Mutating a minibinder against a GIY-YIG nuclease family protein

The target, a GIY-YIG nuclease family protein from Gammaproteobacteria: MNHQNTPAATPWYVYMVRCCDDSLYTGITSDPVRRARQHNGDLVNGARYTRVRRPVTLVFVEAAVNRSAAAKREHAIKSMSRNRKESLVQQSHEVNQLQASANNH

The starting binder, 81 residues long: QRRRRRRRRLTRREREEERLRLQVFLLASANFYRSLEEEGLLSEEGKKELLELIKEGAEDPDGPDETFRKIWRFGLRAINQ

Co-folded model of the target and the binder:
């Protein structure tokens, strides 16, 4: 039996951005590219928290099968200590560094 | 000669969007790969195949969204085995 529902045509995402003051902001979206641009003011409808802390950098993205799953994951991440959030960010970064090294040659 | 000078200059906004699409793709794919690996759902052949898909998506400027769908379907098949 499948542990998750069949994915929708477009998954939802939980993300974190790192703000200019080194704080982390967690949210969900169906479109992380558009959302990151909103947070940085390239598009309207950002968030008050990030507006005064620009620029922000996308540092974590995790797909979820639907909006409800993304919201549960968002809540879990928001409840983590700063150190645990930084561990999630570092794990994604390490995988990307390995992929980037393999591609640079 | 005129083709070599190329008029396919991307605007700053287009370059930033392209970079963000690649960044989203790499971050999401990395987290999915790790989750499958941690659950013991990837054979050595599966790891190779998944890494090739990630490489393919990273090398195609229009590929991140479509290739992520391929990766997602691949992982669902692994879960359902």
């Amino acid at each position: 039996m499948n542990h998750q529902n069949t994915p929708a045509a477009t998954p939802w995402y939980v993300y974190m951005v790192r703000c200019c003051d080194d704080s982390l902001y967690t949210g969900i979206t169906s479109d992380p590219v558009r959302r990151a641009r909103q947070h940085n003011g390239d598009l309207v409808n950002g968030a008050r928290y990030t507006r005064v802390r620009r620029p922000v950098t996308l540092v974590f993205v995790e797909a979820a099968v639907n909006r409800s799953a993304a919201a549960k994951r968002e809540h879990a991440i928001k409840s983590m200590s700063r150190n645990r959030k930084e561990s999630l960010v570092q794990q994604s970064h390490e995988v990307n560094q390995l992929q980037a090294s393999a591609n640079n040659h | 000669q005129r083709r070599r000078r190329r008029r396919r200059r991307l605007t700053r906004r287009e370059r930033e969007e392209e970079r963000l699409r690649l960044q989203v793709f790499l971050l999401a794919s990395a987290n999915f790969y790790r989750s499958l690996e941690e659950e013991g759902l990837l054979s050595e052949e599966g790891k190779k195949e998944l890494l090739e898909l990630i490489k393919e998506g990273a090398e195609d400027p229009d590929g991140p969204d479509e290739t992520f769908r391929k990766i997602w379907r691949f992982g669902l098949r692994a879960i359902n085995q």

Binder helix 1 lies across a target helix (P32 to R37), a strand (L58 to V61) and another helical stretch (Q91 to V95), while binder helix 3 meets target A63 to V65. All structures and effects described here come from computational prediction, not measurement. Each trial mutates the running best, initially the starting binder, and a mutation is carried forward only where stated.

Trial 1. I54, in binder helix 2, grazes target Q99. Would I54E help or hurt the predicted interaction?

Result: Hurt, badly. E54 has no steady target contact, and the binder shifts, gaining a salt bridge to target D31 but losing its hydrogen bond and packing with target L58. The isoleucine may support the binder's own fold, where a charge would fit poorly.

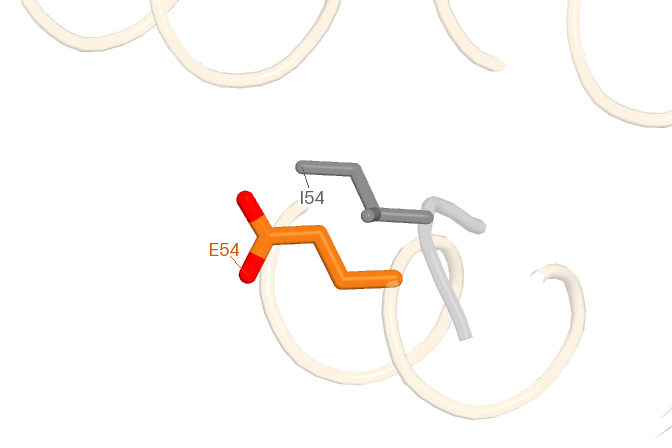
I54E with the earlier binder superimposed, old side chain gray and new orange; target residues, blue elsewhere, are too distant to appear. In every panel, a dashed line is a polar contact in that particular model; some don't hold up in repeat predictions, and the text doesn't count them.

Trial 2. L76, in binder helix 3, lightly touches target P7. Is it true that L76R would leave predicted binding unaffected?

Result: Yes, essentially. R76 brushes target V65 instead, suggesting an edge position with room for a charge.

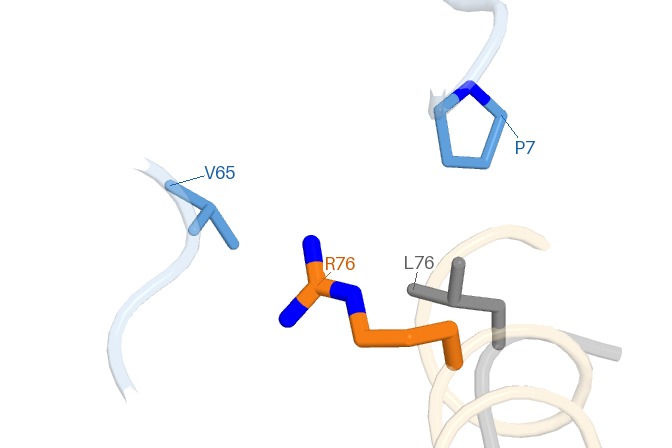
L76R with target P7 and V65.

Trial 3. R69, in binder helix 3, skims target loop residues A9 and T10. Can the R69I variant out-bind the running best in the prediction?

Result: No, it ties. I69 packs against target T10, apparently adding too little to matter.

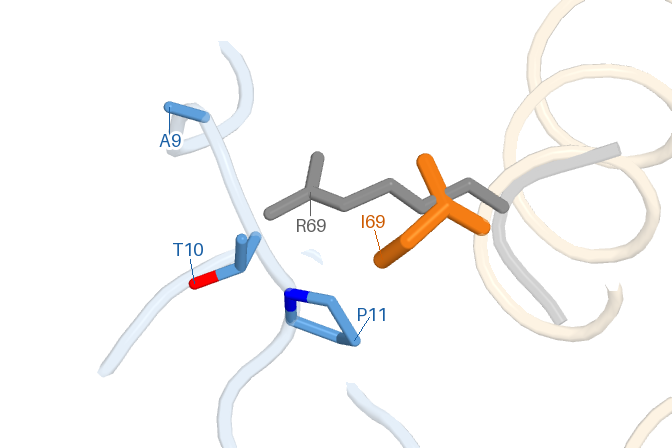
R69I with target A9, T10 and P11.

Trial 4. Binder I54 only just reaches target Q99. Would I54L disrupt modelled binding?

Result: No, it looks undisturbed. L54 makes no lasting target contact, while binder L51 now meets target A102. Leucine, similar in size and greasiness, probably fills the same structural role.

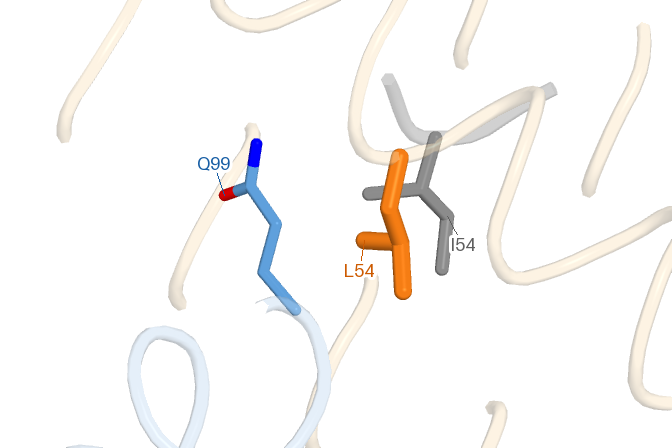
I54L with target Q99.

Trial 5. R34, in binder helix 1, rests against target Q91. Would R34P help or hurt the computed interaction?

Result: Hurt, by a wide margin. P34 scarcely reaches Q91. Proline lacks a backbone amide hydrogen, so it probably distorts the main interface helix as well.

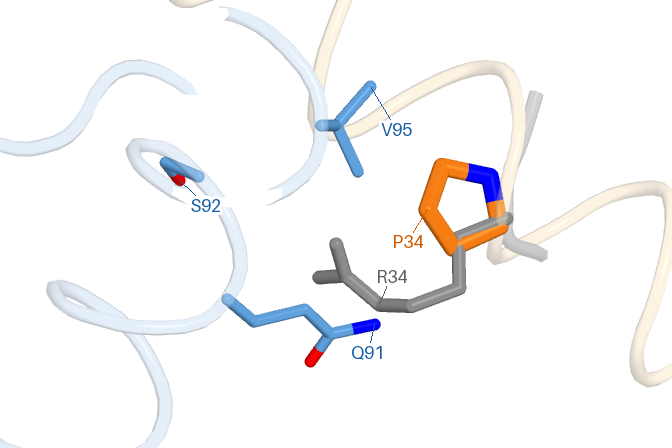
R34P with target Q91, S92 and V95.

Trial 6. L20, in binder helix 1, nestles against target V33, A36 and R37. Is it true that L20F would leave predicted binding unaffected?

Result: No, it is expected to drop. F20 keeps V33 and A36 but trades R37 for target L58. The rigid ring may fit this helical surface less well than leucine.

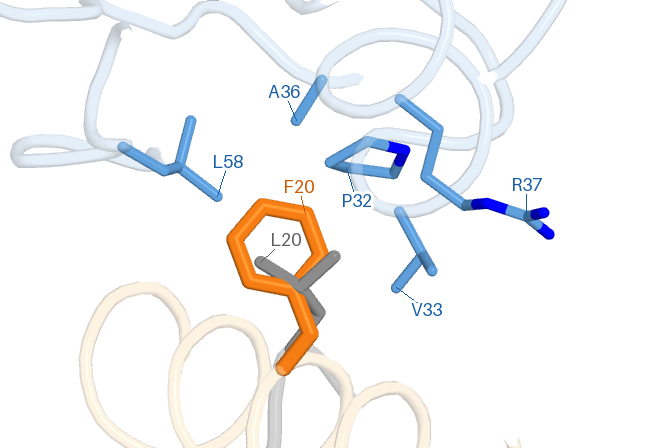
L20F with target V33, A36, R37 and L58.

Trial 7. K55, in binder helix 2, brushes target Q99 and N103. Is the K55T variant predicted to out-bind the running best?

Result: No, it ties. T55 keeps both faint contacts, and binder R13 is no longer near target R37. The lysine seems to contribute little.

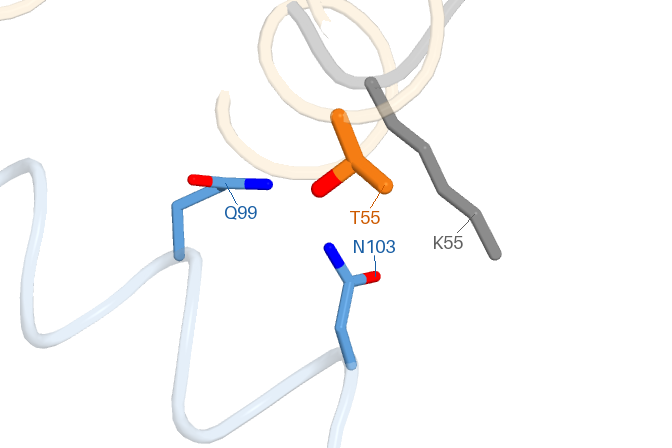
K55T with target Q99 and N103.

Trial 8. A28, in binder helix 1, sits against target V61. Would A28I disrupt computed binding?

Result: No, it looks much the same. I28 reaches target Y13 as well as V61, but binder F68 loses target A63. The gain and loss may cancel.

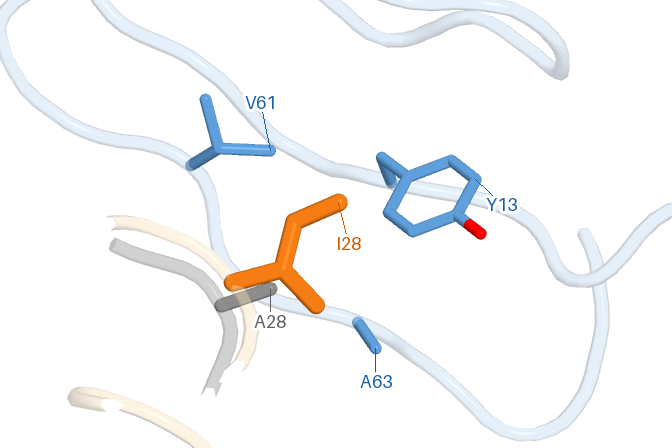
A28I with target Y13, V61 and A63.

Trial 9. L26, in binder helix 1, makes glancing contact with target N96. Would L26S help or hurt the predicted interaction?

Result: Neither, really. S26 touches N96 just as lightly, so a large hydrophobic side chain seems unnecessary here.

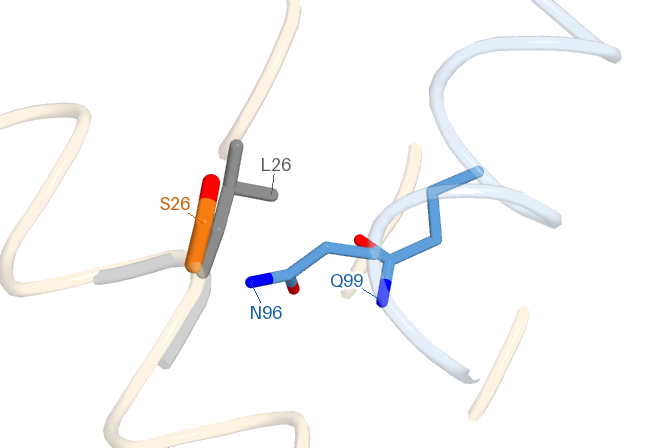
L26S with target N96 and Q99.

Trial 10. R13, in binder helix 1, lies near target R37, which is also positive. Is it true that R13K would leave modelled binding unaffected?

Result: Yes, essentially. K13 holds the same charge near R37, so any repulsion presumably remains.

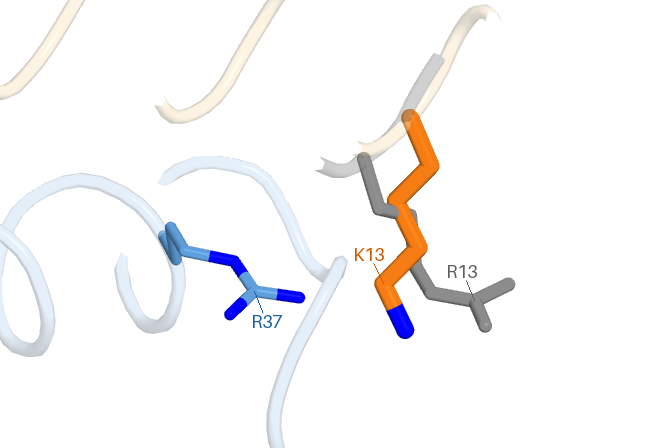
R13K with target R37.

Trial 11. R21, in binder helix 1, leans on target V33. Can the R21F variant be expected to out-bind the running best?

Result: No, it falls short. F21 still meets V33, so the contacts do not explain the loss. A flexible, positive side chain may be better suited here, with target D31 nearby.

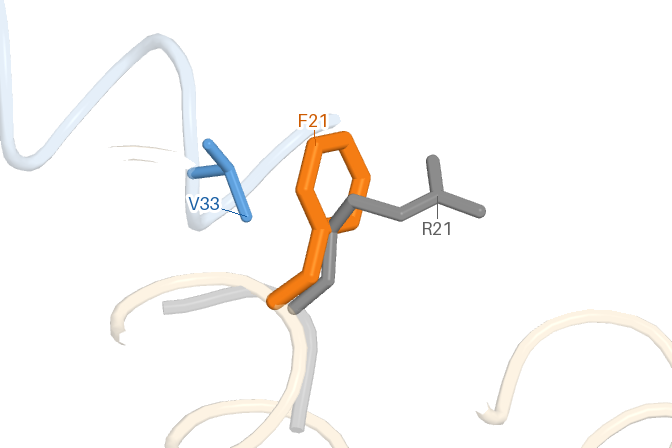
R21F with target V33.

Trial 12. Q23, in binder helix 1, hydrogen-bonds to the backbone of target L58. Would Q23R disrupt predicted binding?

Result: No, it enhances predicted binding, and Q23R joins the running best. R23 keeps the hydrogen bond, while binder F68 loses target A63. The contacts show no clear cause, though arginine's charged group may be a better donor to a backbone carbonyl.

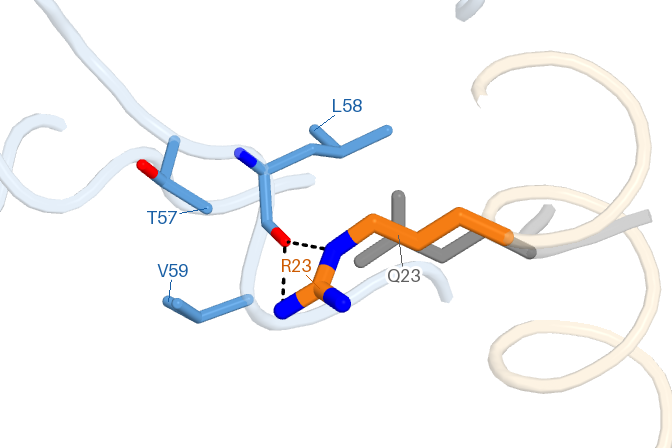
Q23R with target T57, L58 and V59.

Trial 13. In the running best, binder R69 has no steady target contact. Would R69M help or hurt the modelled interaction?

Result: Help, and the running best becomes Q23R/R69M. M69 packs against target P11. Flexible, nonpolar methionine probably suits the proline ring better than charged arginine. The shorter isoleucine settles on target T10 without benefit, although that trial lacks Q23R.

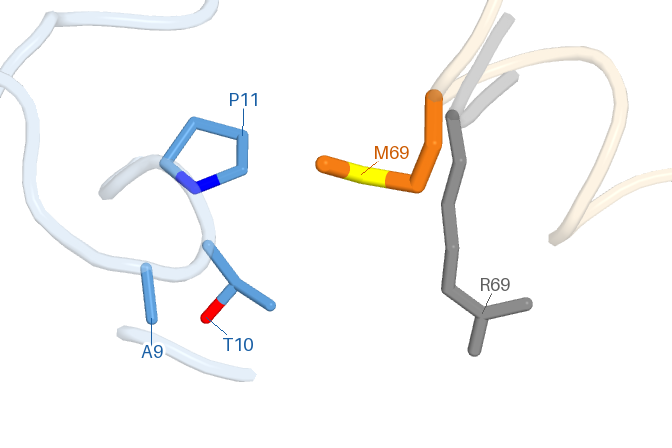
R69M with target A9, T10 and P11.

Trial 14. Binder R21 still lies against target V33. Is it true that R21K would leave computed binding unaffected?

Result: Yes, essentially. K21 keeps that contact. Taken with the loss for phenylalanine, this suggests that a long, positive side chain suits the position.

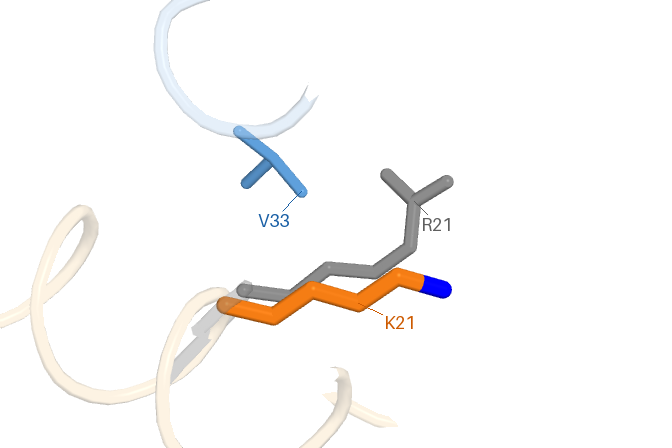
R21K with target V33.

Trial 15. N31, in binder helix 1, contacts target F60 and hydrogen-bonds to target S92 and the V61 backbone. Can the N31E variant out-bind the running best in the prediction?

Result: No, it ties. E31 loses both hydrogen bonds and lies against target F60 and the like-charged E62. The tie is hard to explain from these contacts, unless the added packing compensates.

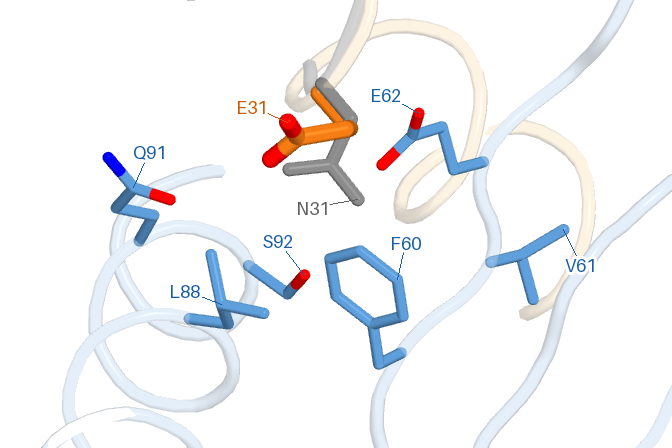
N31E with target F60, V61, E62 and S92.

Trial 16. Binder I54 remains in faint contact with target Q99. Would I54F disrupt modelled binding?

Result: Yes, severely. F54 has no stable target contact, and the binder moves. New contacts form, but binder L20 loses target A36, binder V24 loses target V33, and binder R23 loses its hydrogen bond. Since leucine is tolerated and glutamate is not, the binder's core probably needs a medium-sized aliphatic residue here.

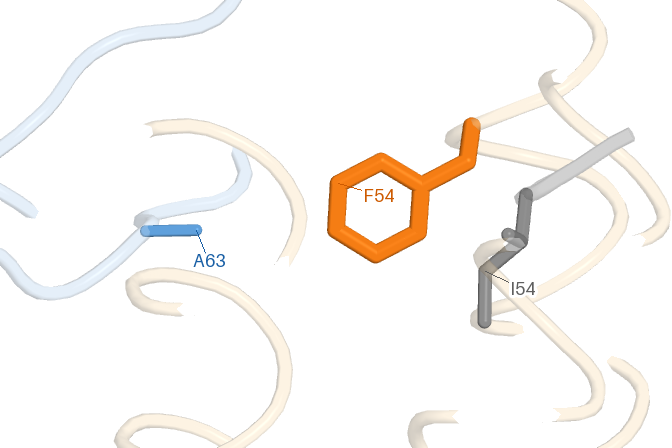
I54F with target A63, the earlier binder superimposed.

Trial 17. L27, in binder helix 1, covers target L58, V59 and V61. Would L27F help or hurt the predicted interaction?

Result: Neither, really. F27 keeps V59 and V61 and exchanges L58 for target S92. Binder A28 and N31 lose their packing with target V61 and F60, respectively, so the ring seems to fit at its neighbours' expense.

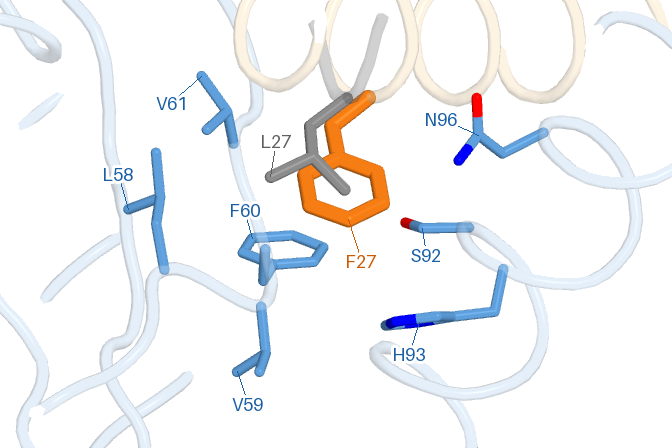
L27F with target L58 to V61 and S92.

Trial 18. Y33, in binder helix 1, grazes target V95. Is it true that Y33D would leave computed binding unaffected?

Result: No, it is predicted to drop sharply. D33 has no consistent target contact, while binder N31 picks up target E62. These small changes hardly explain the loss. The tyrosine may brace the binder's fold, and aspartate is also a poor helix former.

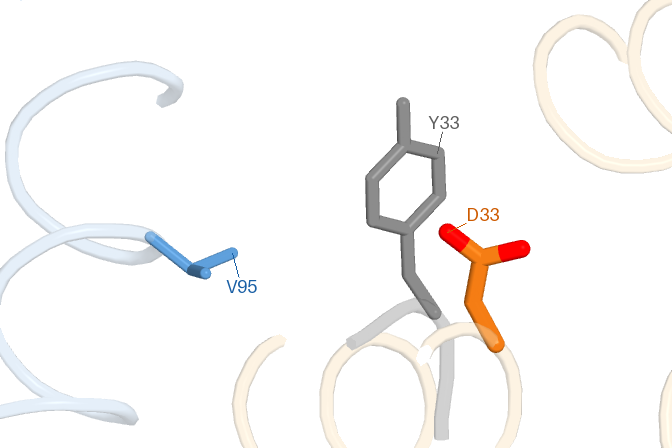
Y33D with target V95.

Trial 19. F68, in binder helix 3, now rests on target Y13. Is the F68L variant expected to out-bind the running best?

Result: No, it falls short. L68 only skims Y13, although binder Y33 gains packing with target V95. Leucine probably lacks the reach and flat face that let phenylalanine pair with a tyrosine.

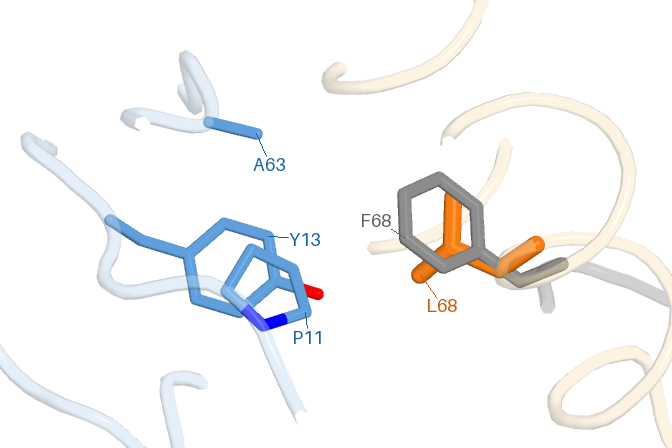
F68L with target P11, Y13 and A63.

The best design overall is Q23R/R69M, with a confidently modelled interface and predicted binding far better than at the start: QRRRRRRRRLTRREREEERLRLRVFLLASANFYRSLEEEGLLSEEGKKELLELIKEGAEDPDGPDETFMKIWRFGLRAINQ

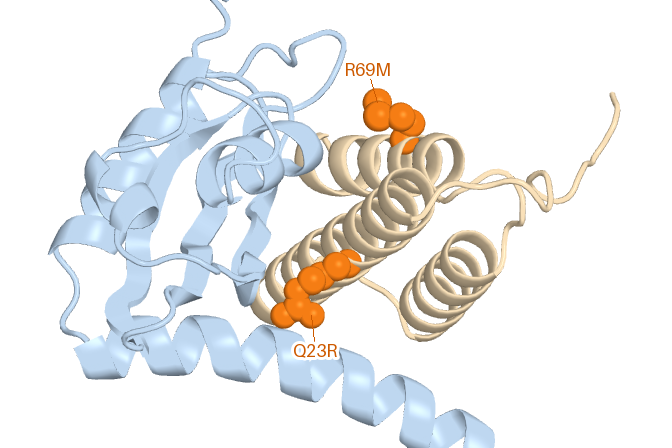
The final complex, target pale blue and binder pale orange, with the Q23R/R69M side chains as orange spheres.

The predictions favor a binder whose helix 1 lays nonpolar side chains along the target: L20 and V24 on the helix around target V33, L27 and A28 on the strand around target V61, and A30 on target V95. Polar contacts flank them, with binder E17 forming a salt bridge to target R37 and arginine preferred over glutamine at binder position 23, facing the target L58 backbone. Binder position 21 accepts arginine or lysine, and positions 27, 28 and 31 tolerate the replacements tried. In binder helix 3, the predictions favor aromatic F68 against target Y13 and methionine at 69 against target P11, beside W72, which covers target P11 and A63 to V65.

In the binder, the predictions disfavor phenylalanine at 20 or 21, proline at 34, leucine at 68, aspartate at 33, and glutamate or phenylalanine at 54. Binder Y33 and I54 hardly touch the target, yet they appear to support the residues that do, so tyrosine at 33 and isoleucine or leucine at 54 are the favored choices.